The starting design was an antibody Fv against a helix-turn-helix domain-containing protein from Gammaproteobacteria.

Target: MSNQESYLRLLSESGLTQAQSAELITAVTQRPCSVRTVRSWLADSTKPSARPCPDWAIAALTKGITELSNT

Starting design: VH: EVQLQQSGAELVKPGASVKLSCTASGFDITEHNMHWVKQRPEKGLEWIGRIYALLDIAKYDPKFQDKATITADTSSNTAYLQLSSLTSEDTAVYYCAGQTDEGFAYWGQGTTLTVSS VL: DIQMTQSPASLSASVGETVTITCRASGNVLNWVAWYQQKQGKSPQLLVYNANNLADGVPSRFSGSGSGTQYSLKINSLQPEDFGSYYCQHSVGIRITFGGGTKLEIK

Predicted complex (target, then binder):
Amino acid sequence: MSNQESYLRLLSESGLTQAQSAELITAVTQRPCSVRTVRSWLADSTKPSARPCPDWAIAALTKGITELSNT
Amino acid sequence: EVQLQQSGAELVKPGASVKLSCTASGFDITEHNMHWVKQRPEKGLEWIGRIYALLDIAKYDPKFQDKATITADTSSNTAYLQLSSLTSEDTAVYYCAGQTDEGFAYWGQGTTLTVSS
Amino acid sequence: DIQMTQSPASLSASVGETVTITCRASGNVLNWVAWYQQKQGKSPQLLVYNANNLADGVPSRFSGSGSGTQYSLKINSLQPEDFGSYYCQHSVGIRITFGGGTKLEIK
């Protein structure tokens, strides 16, 4: 499963929007993550705006989702 | 312009099943969660569930887990709500809604379901 | 699961008045709260998202506020078209929850 597919599955299972996922990643990493960056990770790989979704984004989003369940 | 067009009103007998549809235009259901919401006469809004059509992942409120099945046909840009074992408690208006980063930004016109013997 | 408690259940007001509707969440919803307006016989329409952002085309007399577990919708200088039902909603976690609604009627 590619990181793009993993990211999309995390959104779908959690119910988060792309903007909300960027906010969680920002909170977890303490570094800015914009919705534009998330959109670039999810763009069709044939488009010039596409960027590979990094492993750390999956880890950060997963951690953020887990921490939501503790609040 | 985005439009969610829902199927027409249904009058059905108890114990039957029904499948309601919601066809999107100007809005790609593979890029957004599609939601179904129930509203009984003079009652509030109840979230039934959602589908992420690209991955065919549906999630439900526990109250509807054994009542509702949400599916999608990406080739027709259409989401569906199937309700089984109908009772008078299922008489309601059913809305589909499209989710964006701004919440449920787009709503269908609603489908009235009447369950009557 | 996070519950939304909306109050009041009904409210009577005159054109030109200012009203406030509140929602209390049973847990922190991270400002991921939306407000919807539903006129009699119509579909709901998004008014406010992320607690305090107005949706496109919504008049500036509407405003949202709050954080943590307390959220409010304020309507300044009520107009005839503002009467109807209002719902809050959170979107934290797997489930979506609507508040019970507030029916705003003309006095």
């Amino acid at each position: 499963m590619s990181n793009q597919e993993s990211y999309l599955r995390l959104l779908s299972e959690s119910g988060l929007t792309q903007a909300q996922s960027a906010e969680l990643i920002t909170a977890v990493t303490q570094r800015p993550c914009s919705v534009r960056t998330v959109r670039s990770w999810l763009a069709d790989s044939t488009k010039p705006s596409a960027r590979p979704c990094p492993d750390w984004a999956i880890a950060a989003l997963t951690k953020g989702i887990t921490e939501l369940s503790n609040t | 312009e985005v439009q969610l067009q829902q199927s027409g009103a249904e009058l059905v007998k108890p114990g039957a099943s029904v499948k309601l549809s919601c066809t999107a235009s100007g809005f790609d259901i593979t890029e957004h969660n599609m939601h179904w919401v129930k509203q009984r006469p003079e009652k509030g809004l109840e979230w039934i569930g959602r589908i992420y059509a690209l991955l065919d992942i549906a999630k439900y409120d526990p109250k509807f887990q054994d009542k509702a099945t949400i599916t999608a046909d990406t080739s027709s840009n259409t989401a569906y709500l199937q309700l089984s074992s109908l009772t008078s408690e299922d008489t309601a208006v059913y809305y589909c809604a499209g989710q964006t980063d701004e919440g449920f930004a787009y709503w269908g016109q609603g489908t009235t379901l009447t369950v009557s013997s | 699961d996070i519950q939304m408690t909306q109050s009041p259940a009904s409210l009577s007001a005159s054109v030109g008045e200012t009203v406030t509707i509140t929602c209390r969440a049973s847990g922190n919803v991270l400002n991921w709260v939306a407000w919807y307006q539903q006129k009699q016989g119509k579909s709901p329409q998004l008014l406010v998202y992320n607690a305090n952002n107005l949706a496109d085309g919504v008049p500036s007399r509407f405003s949202g506020s709050g954080s943590g577990t307390q959220y409010s919708l304020k309507i300044n200088s009520l107009q005839p078209e503002d009467f109807g039902s209002y719902y809050c909603q959170h979107s934290v976690g797997i489930r979506i929850t609507f508040g019970g609604g507030t029916k705003l009627e003309i006095k």

H: and L: mark the heavy and light chains, each numbered sequentially, and unprefixed residues are the target's. All structures and binding effects here were computed rather than measured, so they may be mistaken.

CDR-H2 lay along the target helix bearing Leu8, Arg9, Ser12 and Glu13, using H:Arg50, H:Tyr52, H:Leu55, H:Ile57 and H:Lys59. In CDR-H3, H:Asp101 hydrogen-bonded to Thr17 and the Ala19 backbone and formed a salt bridge with Arg39. L:Trp32 packed against Leu16, Gln20, Glu23 and Leu24, while L:Ser91 bonded to Gln20 and L:Leu30 rested on Leu68. Each mutant was compared with its parent, the best design up to that point.

## Mutant 1

H:Thr100→Ala + L:Ser91→His was predicted to weaken binding, so the parent stayed. H:Ala100 only grazed Thr17, as threonine had, and L:His91 kept serine's hydrogen bond to Gln20. The contacts did not explain the decline.

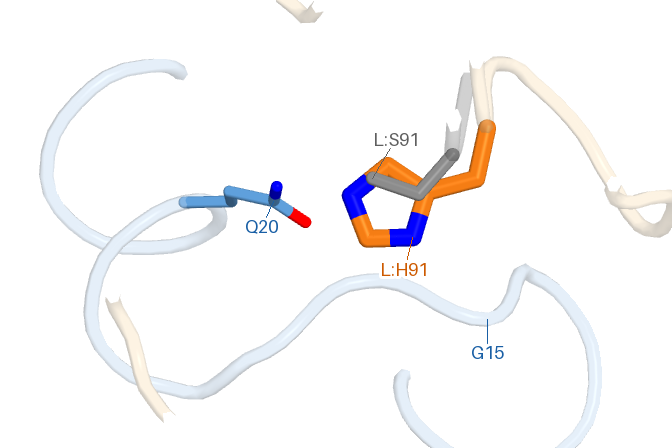
L:Ser91→His near Gly15 and Gln20, with the old side chain gray, the new one orange and target residues blue. Only one of the repeated predictions is pictured each time, with dashes for its possible hydrogen bonds; the text follows the consensus of the predictions, so the two can differ.

## Mutant 2

Predicted binding also fell with H:Gln99→Glu + L:Gly93→Leu, which was dropped. Both original residues had skimmed the target around Gly15, and the mutant could not be placed reliably. Added charge or bulk may have been unwelcome beside that loop.

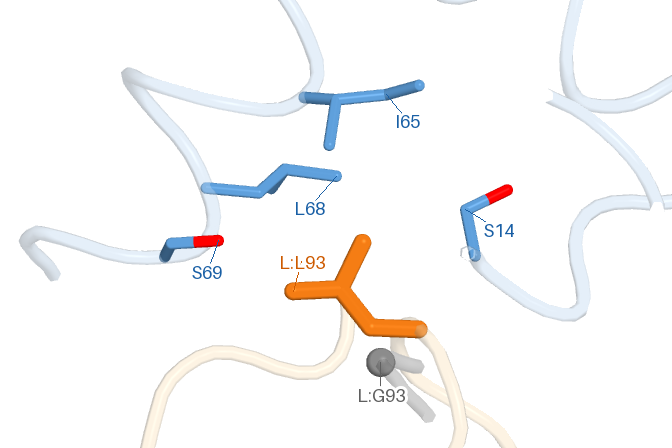
L:Gly93→Leu with Ser14, Ile65, Leu68 and Ser69.

## Mutant 3

H:Tyr52→Gln + H:Asp101→Leu was predicted to weaken binding greatly and was discarded. No trustworthy pose emerged. Leucine could not supply the aspartate's hydrogen bonds or salt bridge, and glutamine lacked the ring that had lain on Leu8 and Ser12, so either mutation could have been responsible.

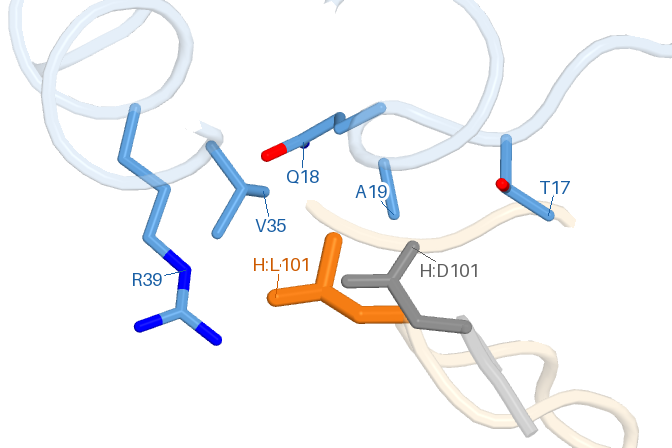
H:Asp101→Leu with Thr17, Gln18, Ala19, Val35 and Arg39.

## Mutant 4

L:Val92→Arg was predicted to strengthen binding and became the parent. Valine in CDR-L3 had scarcely reached Leu68. Arginine packed against it and hydrogen-bonded to its backbone and to Thr71, the target's last residue. A long hydrogen-bond donor probably suited the exposed oxygens at this helix end, outweighing the loss of L:Leu30's packing on Leu68.

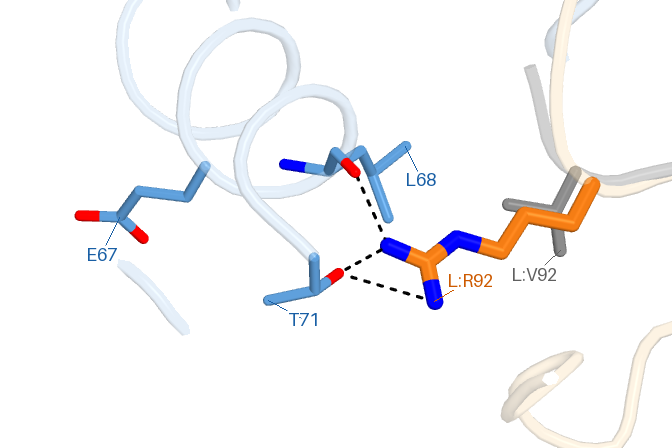
L:Val92→Arg with Glu67, Leu68 and Thr71.

## Mutant 5

With H:Leu54→Gly + H:Asp101→Glu, predicted binding strengthened again, and both mutations were carried forward. H:Leu54 had only brushed Leu8, and glycine made no lasting contact. H:Glu101 kept the backbone bonds to Gln18 and Ala19 and packed on Thr17 and Gln18 instead of Ala19. The Arg39 salt bridge disappeared, as did L:Ser91's bond to Gln20.

Gln18 and Ala19 begin a helix, where free backbone NH groups welcome a carboxylate. Glutamate may have fitted there more comfortably, although the glycine could also have contributed.

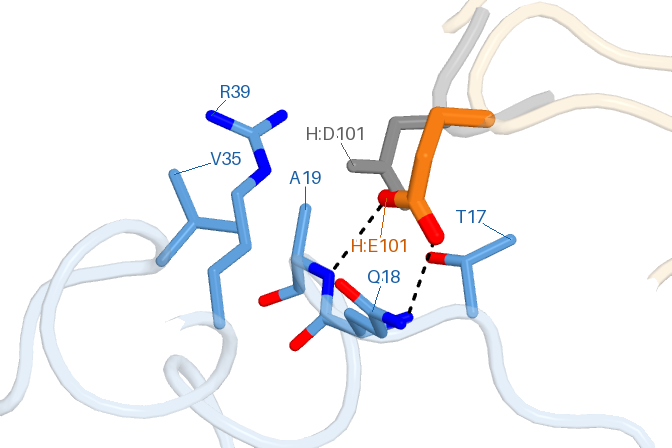
H:Asp101→Glu with Thr17, Gln18, Ala19, Val35 and Arg39.

## Mutant 6

H:Leu55→Lys + L:Leu30→Gln sharply weakened predicted binding and was rejected. Leucine had packed on Leu8 and Arg9, whereas H:Lys55 found no stable contact, perhaps disfavored by the hydrophobic patch and nearby positive charge. H:Arg50 and H:Ile57 lost their hold on Ser12, and H:Lys59 lost its salt bridge to Glu13, though H:Gln99 gained a bond to the Gly15 backbone. L:30 stayed peripheral.

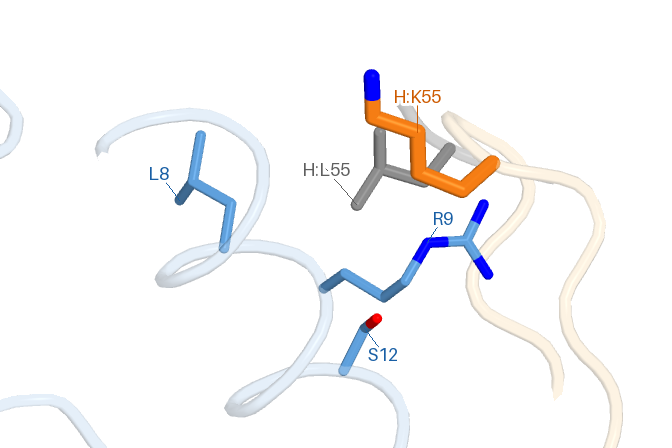
H:Leu55→Lys with Leu8, Arg9 and Ser12.

## Mutant 7

H:Glu101→His + L:Arg92→Thr was predicted to bind much more weakly, leaving the parent in place. The pose was too uncertain to read. The pair removed both the carboxylate at Gln18 and Ala19 and the long reach to Leu68 and Thr71, so their costs could not be separated.

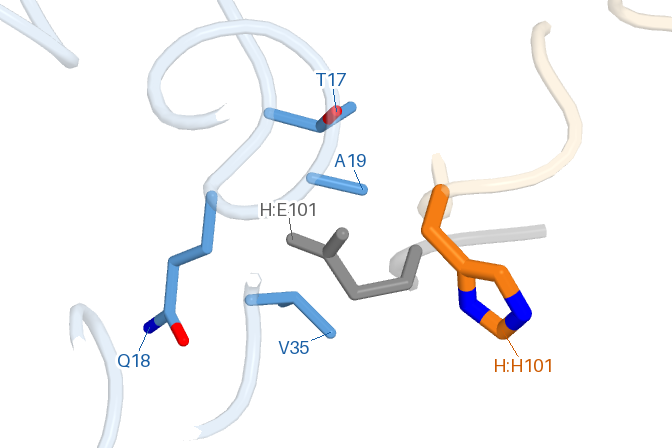
H:Glu101→His with Thr17, Gln18, Ala19 and Val35.

## Mutant 8

Stronger binding was predicted for H:Asn33→Ser + H:Tyr52→His, which became the parent. H:33 had no persistent target contact before or after, and H:His52 packed on Ser12 as tyrosine had. The new contact was nearby, a hydrogen bond from the H:Leu55 backbone to Arg9. The smaller side chains may have let CDR-H2 settle better, but neither was tested alone.

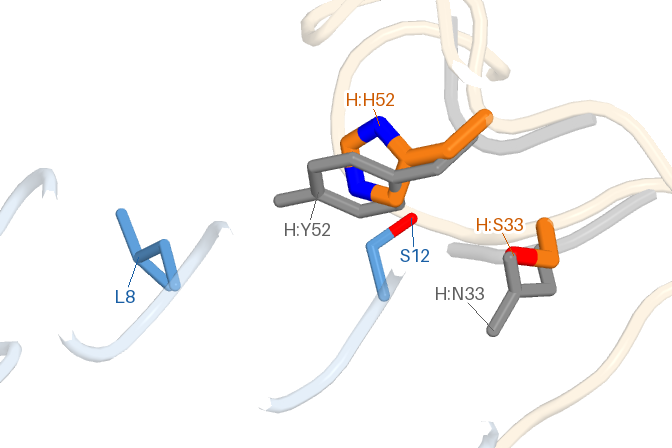
H:Tyr52→His and H:Asn33→Ser with Leu8 and Ser12.

## Mutant 9

L:Asn50→Leu + L:Arg92→Tyr brought a large predicted loss of binding and was not kept. L:50 remained marginal near Gln20. L:Tyr92 still packed on Leu68 but lost arginine's hydrogen bonds, suggesting that bulk alone was insufficient. CDR-H2 also lost contacts with Leu8, Arg9 and Ser12. Gains from L:Ser91 to Gln20 and L:Ile94 to Ser69 did not compensate.

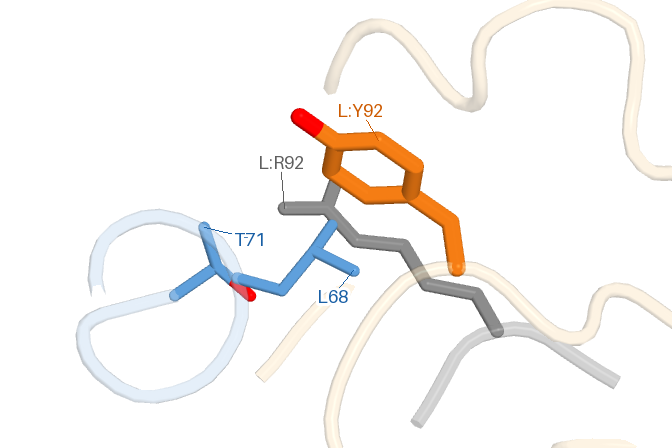
L:Arg92→Tyr with Leu68 and Thr71.

## Mutant 10

H:Leu55→Ile alone was predicted to weaken binding greatly, so leucine stayed. Isoleucine still packed on Leu8 and Arg9 and added Glu5, but the backbone bond to Arg9 vanished. H:Ile57 left Glu13, and H:Glu101 lost its Thr17 packing and Gln18 backbone bond, while H:Glu31 picked up Gln18, Asp44 and Lys47. Branching closer to the backbone may have changed how the loop sat, with effects across the interface.

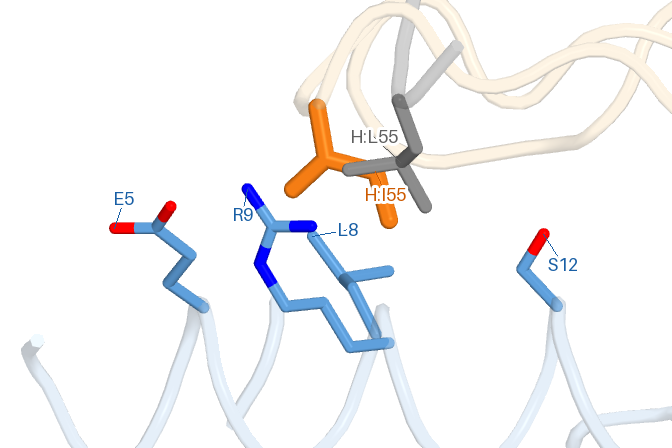
H:Leu55→Ile with Glu5, Leu8, Arg9 and Ser12.

## Mutant 11

H:Leu55→Ile + H:Glu101→Arg likewise left predicted binding far weaker than the parent's and was set aside. The pose shifted. H:Ile55 retained only Leu8, and H:Arg101 packed on Val35, abandoning the backbone of Gln18 and Ala19 as a positive side chain might. H:Ile57 lost Glu13 and L:Trp32 lost Leu24, while H:Glu31 and H:Gln99 gained contacts. Isoleucine had already been costly alone, so arginine's share was unclear.

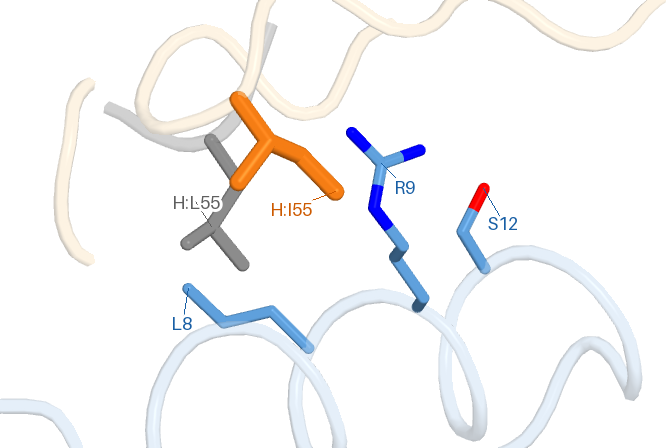
H:Leu55→Ile with Leu8, Arg9 and Ser12, the old binder overlaid on the new pose.

## Mutant 12

For H:Ile57→Gln + L:Ser91→Asn, the prediction was much weaker binding, and the parent was retained. H:Gln57 preserved the packing on Ser12 and Glu13 and added hydrogen bonds to both. L:Asn91 bonded to Gln20 and the Gly15 backbone, where serine had hardly touched the target. These gains did not explain the result, though burying polar groups can cost more in lost hydration than new bonds repay.

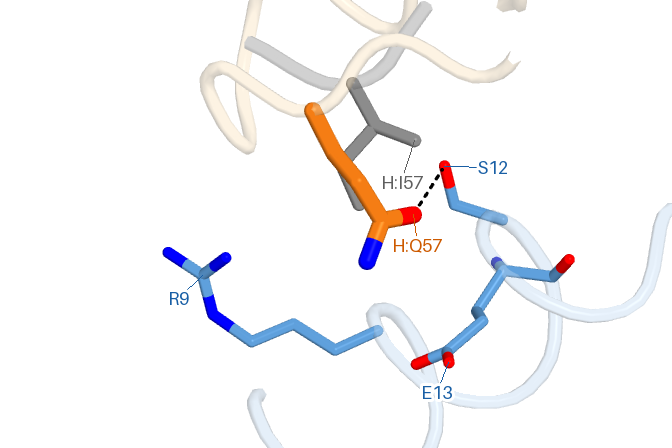
H:Ile57→Gln with Arg9, Ser12 and Glu13.

## Mutant 13

H:Glu101→Asp + L:Arg92→Val, restoring the starting residues, was predicted to weaken binding severely and was dropped. H:Asp101 regained the Arg39 salt bridge but lost the backbone bonds to Gln18 and Ala19. L:Val92 packed on Leu16 and Gln20 instead of holding Leu68 and Thr71. H:Leu55's bond to Arg9 and H:Ile57's packing on Ser12 also went. The salt bridge apparently could not offset these losses.

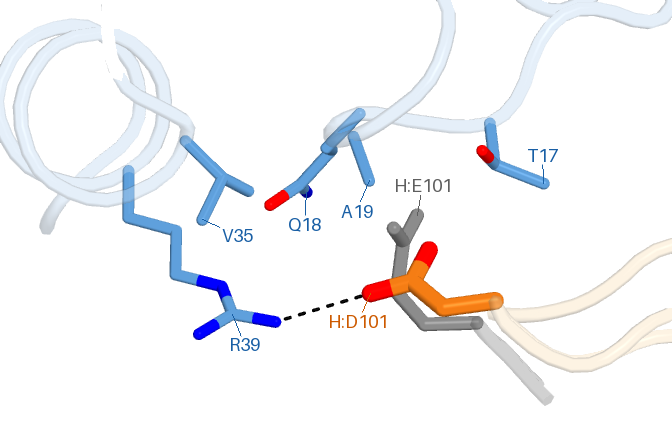
H:Glu101→Asp with Thr17, Gln18, Ala19, Val35 and Arg39.

## Mutant 14

A steep fall in predicted binding followed H:Leu55→Gly, which was rejected. Glycine lost both the packing on Leu8 and Arg9 and the backbone bond. H:Lys59's salt bridge and some of L:Arg92's hydrogen bonds disappeared too, although H:Gln99 bonded to Gly15. Together with the lysine and isoleucine results, this suggested that leucine's particular hydrophobic shape steadied the wider interface.

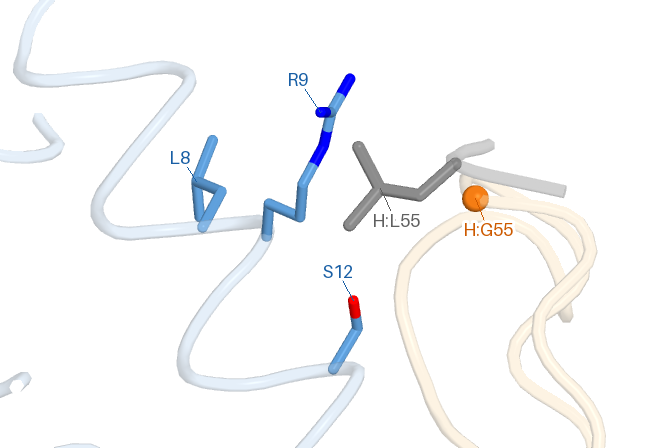
H:Leu55→Gly with Leu8, Arg9 and Ser12.

## Mutant 15

H:Ile57→Leu was predicted to weaken binding, so isoleucine remained. Both residues packed on Ser12 and Glu13, leaving no obvious explanation in the contacts. A subtle difference in fit was possible.

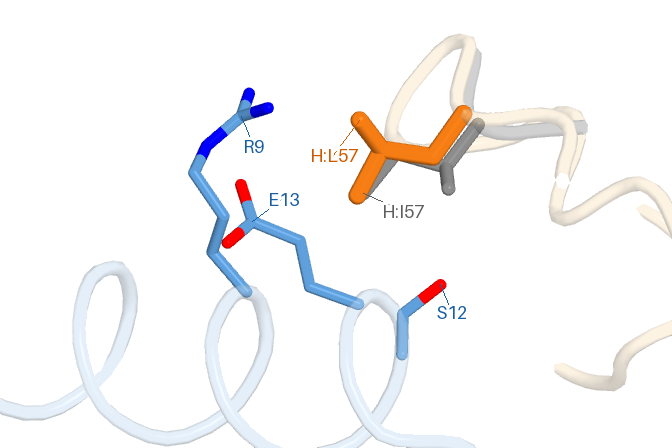
H:Ile57→Leu with Arg9, Ser12 and Glu13.

## Mutant 16

L:Trp32→Ile greatly weakened predicted binding and was discarded. Tryptophan in CDR-L1 had spanned Leu16, Gln20, Leu24 and Leu68 while hydrogen-bonding to Glu23. Isoleucine reached only Gln20, presumably because it lacked the broad ring and its NH. H:Ile57 also lost Ser12, and a new bond from L:Asn50 to Gln20 did not make up the difference.

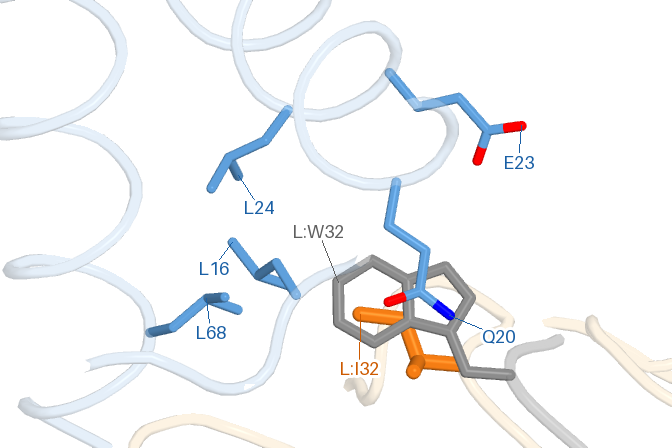
L:Trp32→Ile with Leu16, Gln20, Glu23, Leu24 and Leu68.

## The best design and the target's preferences

Mutant 8 was the best overall, carrying H:Asn33→Ser + H:Tyr52→His + H:Leu54→Gly + H:Asp101→Glu + L:Val92→Arg. It had a confidently modelled interface and was predicted to bind far more strongly than the starting design.

Final design: VH: EVQLQQSGAELVKPGASVKLSCTASGFDITEHSMHWVKQRPEKGLEWIGRIHAGLDIAKYDPKFQDKATITADTSSNTAYLQLSSLTSEDTAVYYCAGQTEEGFAYWGQGTTLTVSS VL: DIQMTQSPASLSASVGETVTITCRASGNVLNWVAWYQQKQGKSPQLLVYNANNLADGVPSRFSGSGSGTQYSLKINSLQPEDFGSYYCQHSRGIRITFGGGTKLEIK

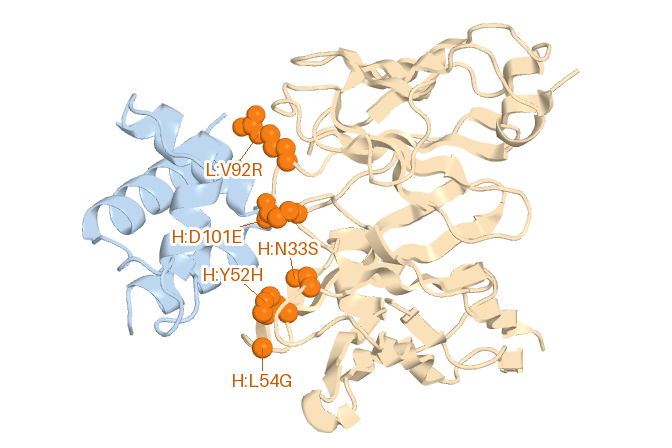
The whole final complex, with the target pale blue, the binder pale orange and side chains that differ from the start as orange spheres.

Along the Leu8 to Glu13 helix, the predictions favored leucine at H:55 and isoleucine at H:57, supported by H:Arg50 and H:His52 at Ser12 and H:Lys59 at Glu13. Elsewhere they favored tryptophan at L:32 to cover the leucines and bond to Glu23, and arginine at L:92 to reach Leu68 and Thr71. A carboxylate at H:101, glutamate in the best design, appeared to suit the backbone of Gln18 and Ala19, though that evidence came only from paired mutations.

The predictions argued against shrinking H:55 or L:32, giving up the acid at H:101 or the arginine at L:92, and treating leucine and isoleucine as interchangeable in CDR-H2. Extra hydrogen bonds or salt bridges did not by themselves signal stronger predicted binding, especially when these main contacts were disturbed.